# Reading a nanobody interface with an archease domain

The target is an archease domain-containing protein from Streptosporangiales; the sequence used may be just one domain of it. The binding site spans an exposed strand and a neighbouring helix.

Target sequence: MVSSGYRAIPRAAGLVVEAWGDSREECLAEAVRAVVDSFAEIGDAVPDGSVEFALAVRDDDALLLTVLDEVIDQIQVEERVPVDVSIDEGTGIAMGEFEIRLATVPLEAVREVGALPEAVQPAGSWFRRESGVWRAHALIEV

Starting nanobody: EVQLVESGGGLVQAGGSLRLSCVASGIIDDSSFLAWYRQPPGNERDWVATIKRKLALEADSVKGRFTVSRDNAKNTLYLQMNSLEPEDTATYYCWDSRRIIWGQGTLVTVSS

The target strand includes Phe53, Ala54 and Leu55, while the helix runs from Ala62, Leu65 and Thr66 to the acidic Asp69, Glu70 and Asp73. Numbering is sequential along each chain and follows no antibody scheme.

Every structure and outcome here comes from computation, with no assay behind it. Each candidate carries edits to the binder and is compared with the baseline, the best design so far.

## CDR2 and CDR3 across the helix and strand

Candidate 1. What do Thr50Ser, Arg53Ile, Ser97Thr and Arg98Ala do to the predicted strength of the complex?

Result: They weaken it greatly in the prediction, and the starting design remains the baseline. Binder Arg53 and Arg98 form salt bridges with target Asp73 and Glu70, which uncharged replacements cannot do. That is a plausible cause, but the candidate cannot be placed reliably on the target.

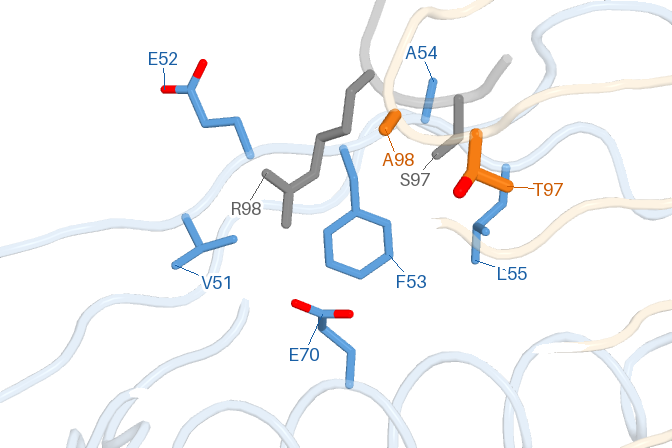
Ser97Thr and Arg98Ala near target Phe53, Ala54 and Glu70, with old side chains gray, new ones orange and target residues blue. In every panel, a dashed line is a polar contact in that particular model; the text follows the consensus of the predictions, so the two can differ.

Candidate 2. Given Leu57Val and Ser97Gln, would the binder be expected to hold the target more firmly?

Result: No, far less firmly in the model. Binder Leu57 rests against target Ala62, Leu65 and Pro122, and binder Ser97 pairs its backbone with target Ala54. Valine may fall short, or glutamine may crowd the strand; no dependable structure emerges to tell.

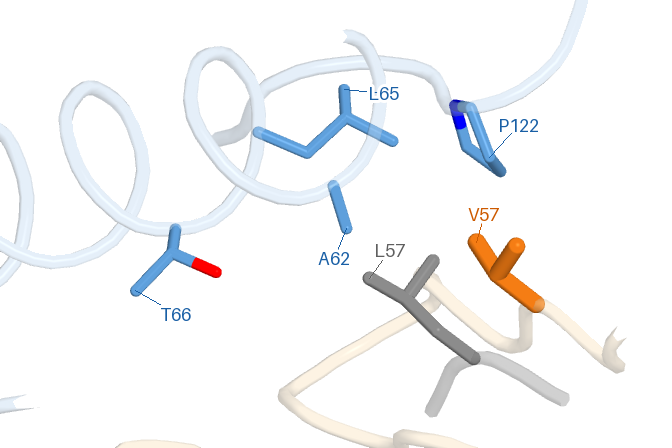
Leu57Val beside target Ala62, Leu65 and Pro122.

Candidate 3. Should Ala35Asp with Arg53Lys be considered a predicted gain of binding?

Result: No, a large predicted loss. Lysine keeps the salt bridge to target Asp73, and binder position 35 has no consistent target contact before or after. The contacts do not explain this drop.

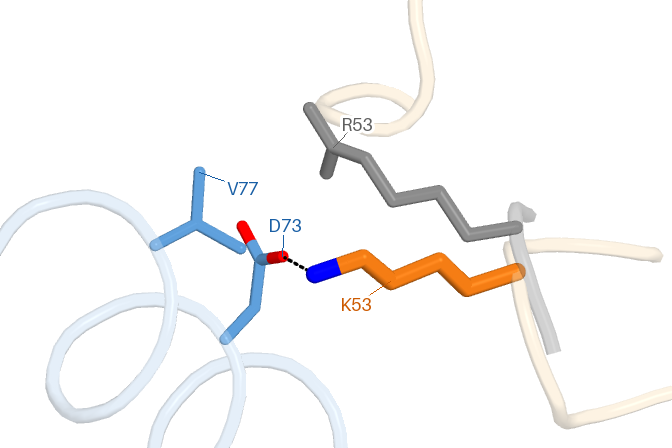
Arg53Lys beside target Asp73 and Val77.

Candidate 4. With Lys52His and Arg98Lys, is modelled binding tightened or loosened?

Result: Tightened, by the look of the model, and this becomes the baseline. Binder position 52 trades salt bridges with target Glu70 and Asp73 for hydrogen bonds to Asp69 and Glu70, lying snugly along the acidic stretch. Binder Lys98 keeps the bridge to target Glu70 but leaves Phe53.

Nearby, binder Ser31 gains a hydrogen bond to target Asp73, and binder Arg53 reaches target Asp69 and the Glu118 backbone. This richer polar network may explain the gain, though neither edit is tested alone.

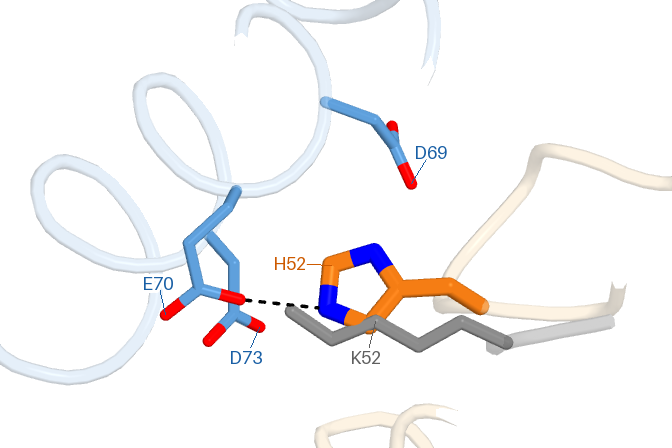
Lys52His beside target Asp69, Glu70 and Asp73.

## CDR1 and CDR2 along the helix

Candidate 5. What do Thr50Ser and His52Ser do to the computed strength of the complex?

Result: They weaken it sharply in the model. Binder Ser52 still hydrogen-bonds to target Asp69 but lacks histidine's contacts with Glu70 and Asp73. Binder positions 50 and 55 also lose touch with target Thr66. Serine is probably too small to cover this surface.

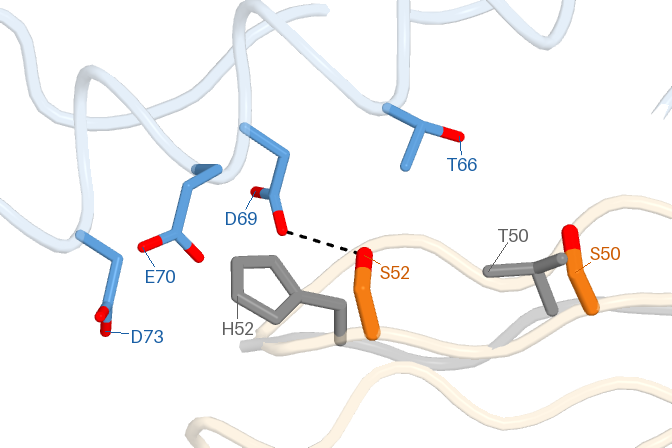
His52Ser and Thr50Ser near target Thr66, Asp69, Glu70 and Asp73.

Candidate 6. Would Ser31Lys and Leu55Lys give a firmer predicted hold?

Result: No, a much weaker one is predicted, with no trustworthy placement. Binder Ser31 hydrogen-bonds to target Asp73, and binder Leu55 nestles among target Leu65, Thr66, Asp69 and Pro122. Even with acids nearby, burying a charge in that partly nonpolar patch is likely to be costly.

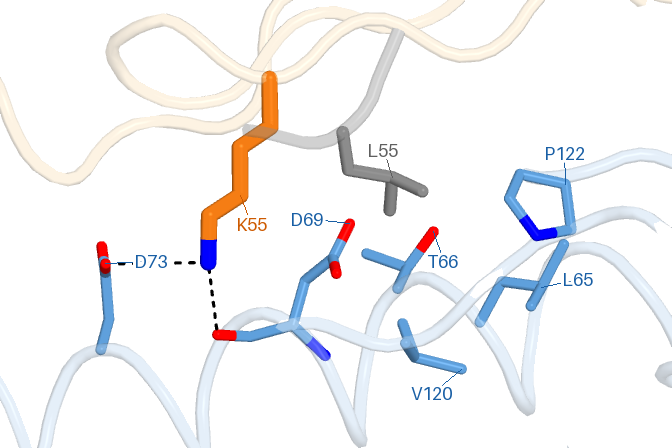
Leu55Lys near target Leu65, Asp69 and Pro122.

Candidate 7. Do Ser31Thr, His52Asn, Arg53Gly and Leu55Glu amount to a computed gain of binding?

Result: No, computed binding falls steeply, and the new contacts are uncertain. Glycine removes binder Arg53's salt bridges to target Asp69 and Asp73, while glutamate would bring negative charge towards the same helix. Either could hurt, as could altering the hydrogen bonds of binder Ser31 and His52.

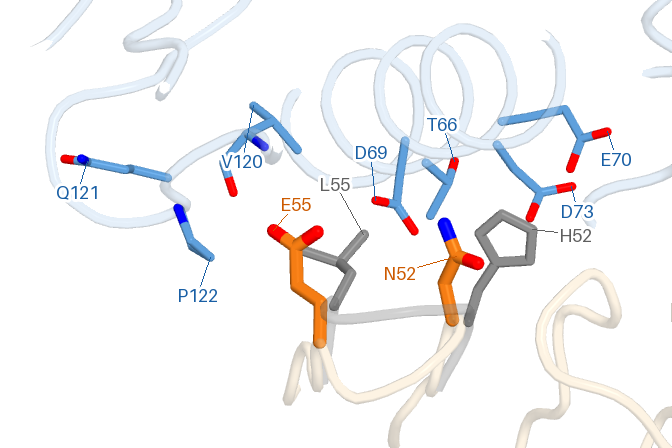
His52Asn and Leu55Glu, overlaid on the baseline's pose, near target Asp69, Glu70 and Pro122.

Candidate 8. With Phe33Met and Leu55Phe, is predicted binding tightened or loosened?

Result: Loosened, the prediction suggests. Binder Met33 still touches target Phe53 and Thr66 but misses target Leu55. Binder Phe55 exchanges target Thr66 for Val120. The nonpolar fit may be poorer, despite a new salt bridge from binder Asp46 to target Arg58.

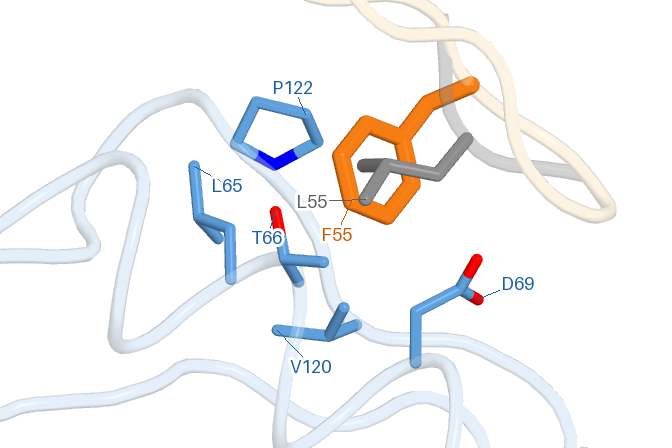
Leu55Phe beside target Leu65, Val120 and Pro122.

## The strand edge and the helix flank

Candidate 9. What do Lys54Arg and Ser97Ala do to the modelled strength of the complex?

Result: They strengthen it in the model, and both join the baseline. Binder Lys54 only grazes target Asp69, Glu118 and Ala119, whereas arginine forms a salt bridge with Glu118. Binder Ala97 gives up serine's side-chain hydrogen bond to target Ala54 but retains the backbone pairing. The new bridge may help, though the edits' effects cannot be separated.

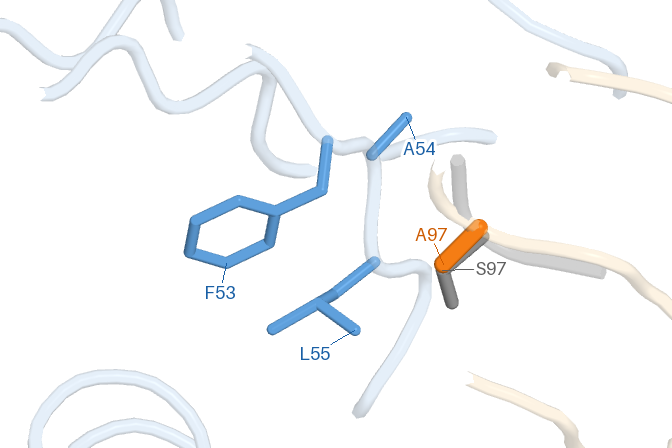
Ser97Ala beside target Phe53, Ala54 and Leu55.

Candidate 10. Carrying Leu57Arg and Ala97Tyr, would the binder be predicted to hold on more firmly?

Result: No, far less firmly by prediction, and no convincing complex forms. Arginine would put a charge where binder Leu57 meets nonpolar target Ala62, Leu65 and Pro122. Tyrosine adds bulk beside the backbone pairing with target Ala54, which may also matter.

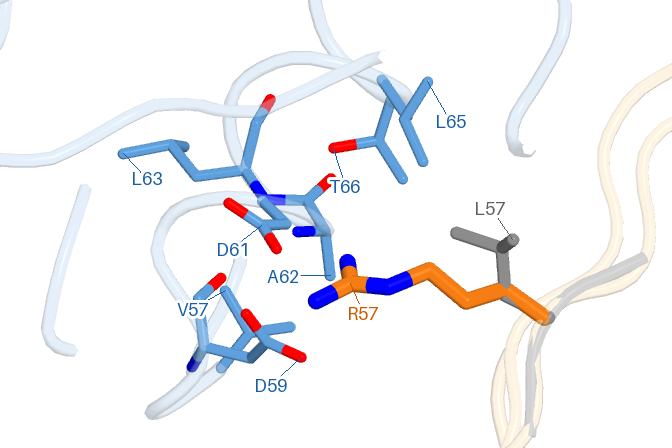
Leu57Arg, overlaid on the baseline's pose, near target Ala62, Leu65 and Thr66.

Candidate 11. Should Ser31Glu, Leu55Phe, Leu57Phe and Lys98His count as a modelled gain of binding?

Result: No, a heavy modelled loss, with the binder's position unresolved. Glutamate may repel target Asp73, serine's former partner, and the rings may overfill the patch around target Leu65 and Pro122. Mostly neutral histidine is also a doubtful substitute in lysine's bridges to target Glu70 and Asp73.

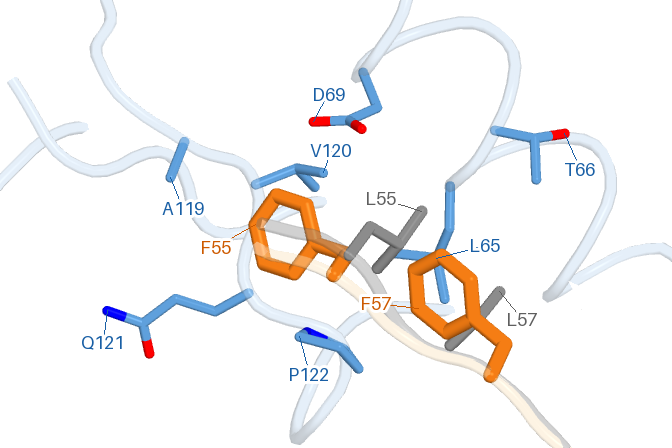
Leu55Phe and Leu57Phe, overlaid on the baseline's pose, near target Leu65 and Pro122.

Candidate 12. With His52Phe, Arg53Pro, Lys98Arg and Ile100Ser, does computed binding tighten or loosen?

Result: Computed binding loosens greatly, leaving no reliable structure to inspect. Phenylalanine and proline cannot reproduce the polar bonds that binder His52 and Arg53 make around target Asp69, a likely cause. Serine also offers less surface than isoleucine to target Ala54.

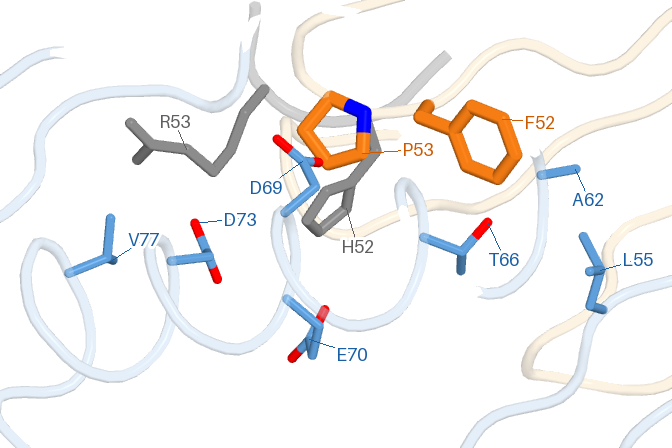
His52Phe and Arg53Pro near target Asp69, Glu70 and Asp73.

## Between strand and helix

Candidate 13. What do Phe33Arg, Arg54Ser, Leu55Gly and Ala97Tyr do to the predicted strength of the complex?

Result: They weaken it in the prediction. Binder position 33 leaves target Phe53 and Leu55 for salt bridges with Asp69 and Glu70. Binder Ser54 swaps the bridge to target Glu118 for a hydrogen bond to Asp69. Binder Gly55 loses leucine's packing, while Tyr97 adds contact with target Leu55 and Thr66.

The binder shifts, and its framework loses a hydrogen bond to target Ala56 and contact with Val57. The new interactions apparently do not repay those lost.

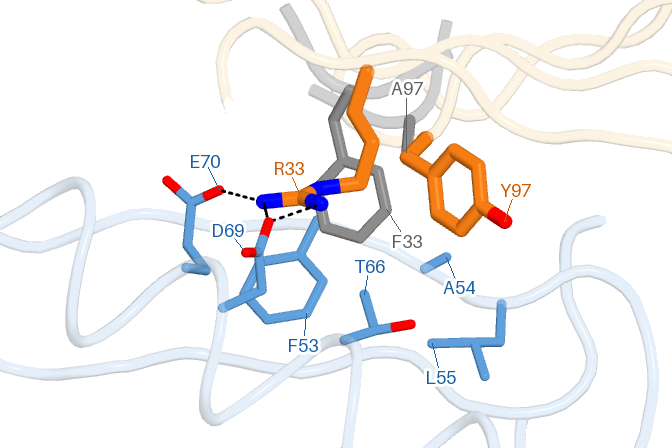
Phe33Arg and Ala97Tyr near target Leu55, Thr66, Asp69 and Glu70.

Candidate 14. Would Phe33Trp and Ile100Val make the modelled grip firmer?

Result: No, the modelled grip is much weaker. Tryptophan leaves target Phe53 and leans on Asp69 and Glu70, while valine loses target Ala54. Binder Trp47 parts from target Ala62, and binder Leu55 and Leu57 from target Pro122. The larger ring may be wedging the surfaces apart.

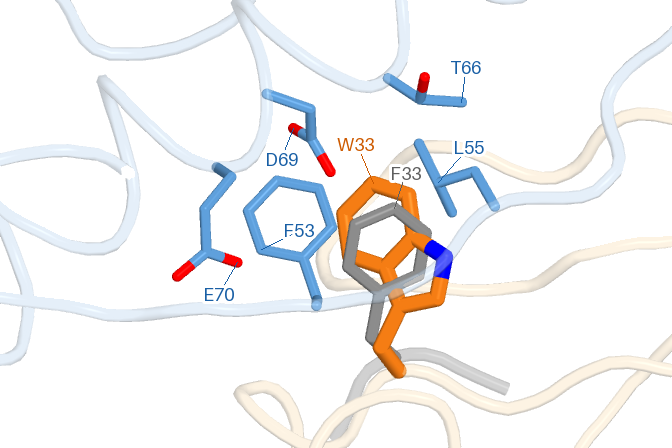
Phe33Trp among target Phe53, Leu55, Thr66 and Glu70.

Candidate 15. Is Phe33Leu with Leu57Tyr a predicted gain-of-binding variant?

Result: No, predicted binding drops severely. Binder Leu33 misses target Leu55, and binder Tyr57 trades contact with target Ala62 for a hydrogen bond to Thr66. The polar network frays too: binder Ser31 releases target Asp73, and binder Arg53 releases target Asp69. This comparison alone cannot assign blame to either edit.

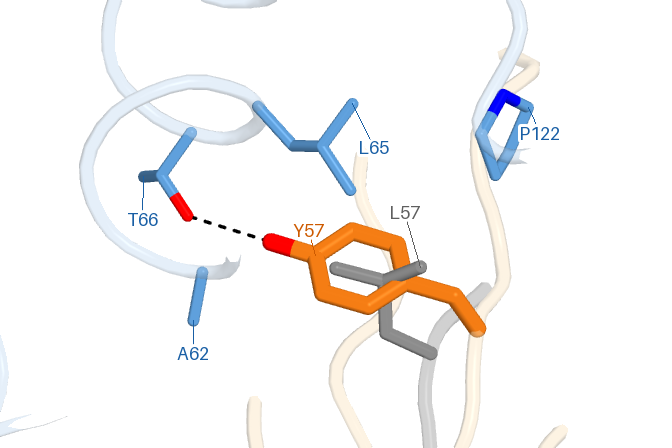
Leu57Tyr beside target Ala62, Leu65, Thr66 and Pro122.

Candidate 16. With Asp29Thr, Phe33Leu, Ala56Ile and Ile100Lys, is binding expected to tighten or loosen?

Result: It is expected to tighten, and all four edits enter the baseline. Binder Lys100 stays against target Ala54 and adds salt bridges to Glu52 and Glu99, a plausible but unisolated source of the gain. Binder positions 29 and 56 make no lasting target contact, and binder Leu55 slips off target Thr66.

Here binder Leu33 keeps phenylalanine's partners, target Phe53, Leu55 and Thr66. Leucine can therefore fit, which casts suspicion on Leu57Tyr, or the combination, in candidate 15.

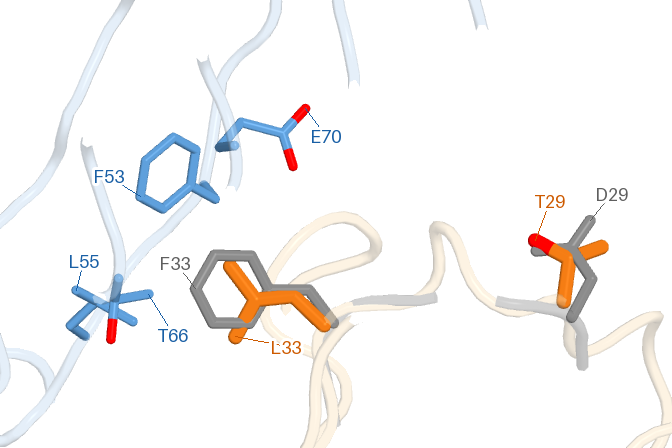
Phe33Leu and Asp29Thr, shown with target Phe53, Leu55 and Thr66.

## Around target Asp73

Candidate 17. What do Ser31Tyr and Leu55Arg do to the computed strength of the complex?

Result: Computed strength falls a long way, and the binder finds no well-defined seat. Tyrosine may be too large to copy serine's hydrogen bond to target Asp73. Arginine, like lysine and glutamate earlier, probably suits target Leu65 and Pro122 less well than leucine does.

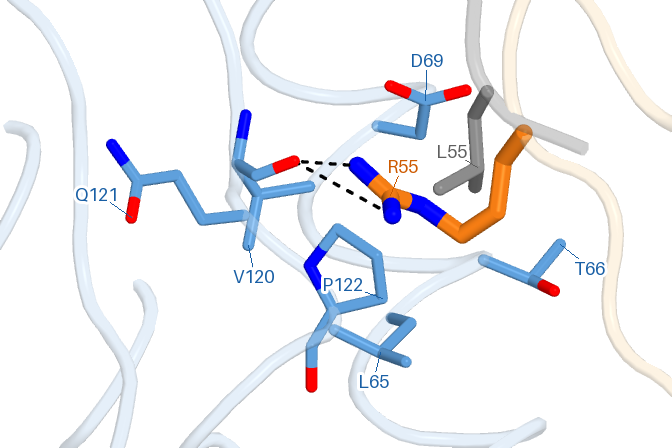
Leu55Arg near target Leu65, Asp69 and Pro122.

Candidate 18. Given Ser31Asp, Arg53Leu, Trp95Phe and Ala97Pro, would the predicted hold be firmer?

Result: No, it is predicted to be far weaker, so the baseline stands. Binder Asp31 replaces a hydrogen bond with like charge near target Asp73 and Glu78, and binder Leu53 touches target Asp73 without arginine's salt bridges. Binder Phe95 loses target Ile93 and a hydrogen bond to Ala54, although binder Pro97 retains its backbone pairing. The bridge from binder Lys100 to target Glu52 also disappears. Poorer charge matching probably contributes.

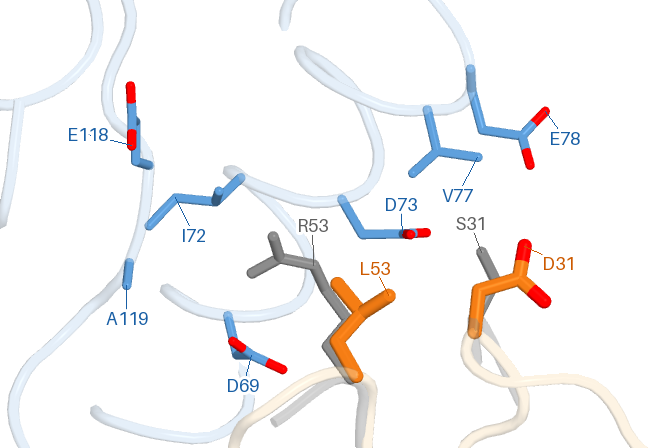
Arg53Leu and Ser31Asp near target Asp69, Asp73 and Glu78.

## The whole interface

Candidate 16 is the best design overall, predicted to bind far better than the start and with a confidently modelled interface. It carries Asp29Thr, Phe33Leu, Lys52His, Lys54Arg, Ala56Ile, Ser97Ala, Arg98Lys and Ile100Lys.

Final nanobody: EVQLVESGGGLVQAGGSLRLSCVASGIITDSSLLAWYRQPPGNERDWVATIHRRLILEADSVKGRFTVSRDNAKNTLYLQMNSLEPEDTATYYCWDAKRKIWGQGTLVTVSS

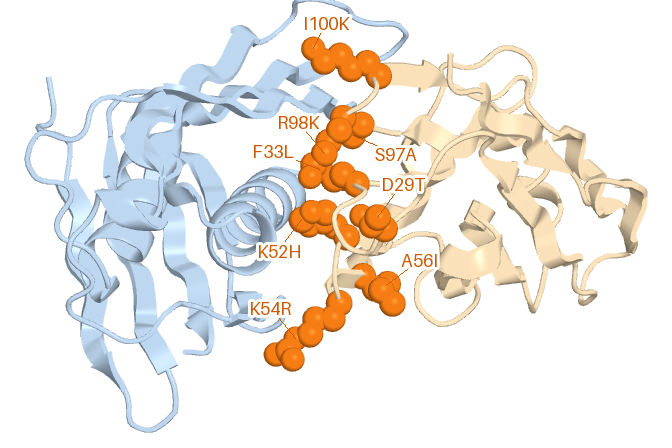
The final complex, with the target pale blue, the binder pale orange and side chains that differ from the start as orange spheres.

What does this target want from a binder? Because every candidate combines edits, preferences at single positions are inferences.

Along acidic target Asp69, Glu70 and Asp73, the predictions favor hydrogen-bond donors and positive charge: binder Ser31, His52, Arg53 and Lys98. They also favor binder Lys100 beside target Glu52 and Glu99. Binder Arg54 is less certain, since its bridge to target Glu118 is not among the final contacts.

On the nonpolar patches, the predictions favor moderate size. Leucines at binder positions 55 and 57 cover target Leu65 and Pro122, while leucine or phenylalanine at binder position 33 spans strand and helix. Beside target Ala54, they favor a small residue at binder position 97 and the hydrogen-bonding Trp95. The binder's framework adds support through Tyr37, Trp47 and Trp102, with Glu44 and Asp46 pairing with target Arg58.

The predictions disfavor designs that put charges or aromatic rings at binder positions 55 and 57, tryptophan or arginine at 33, or acidic or bulky residues at 31, as well as those that strip the polar contacts from 52 and 53.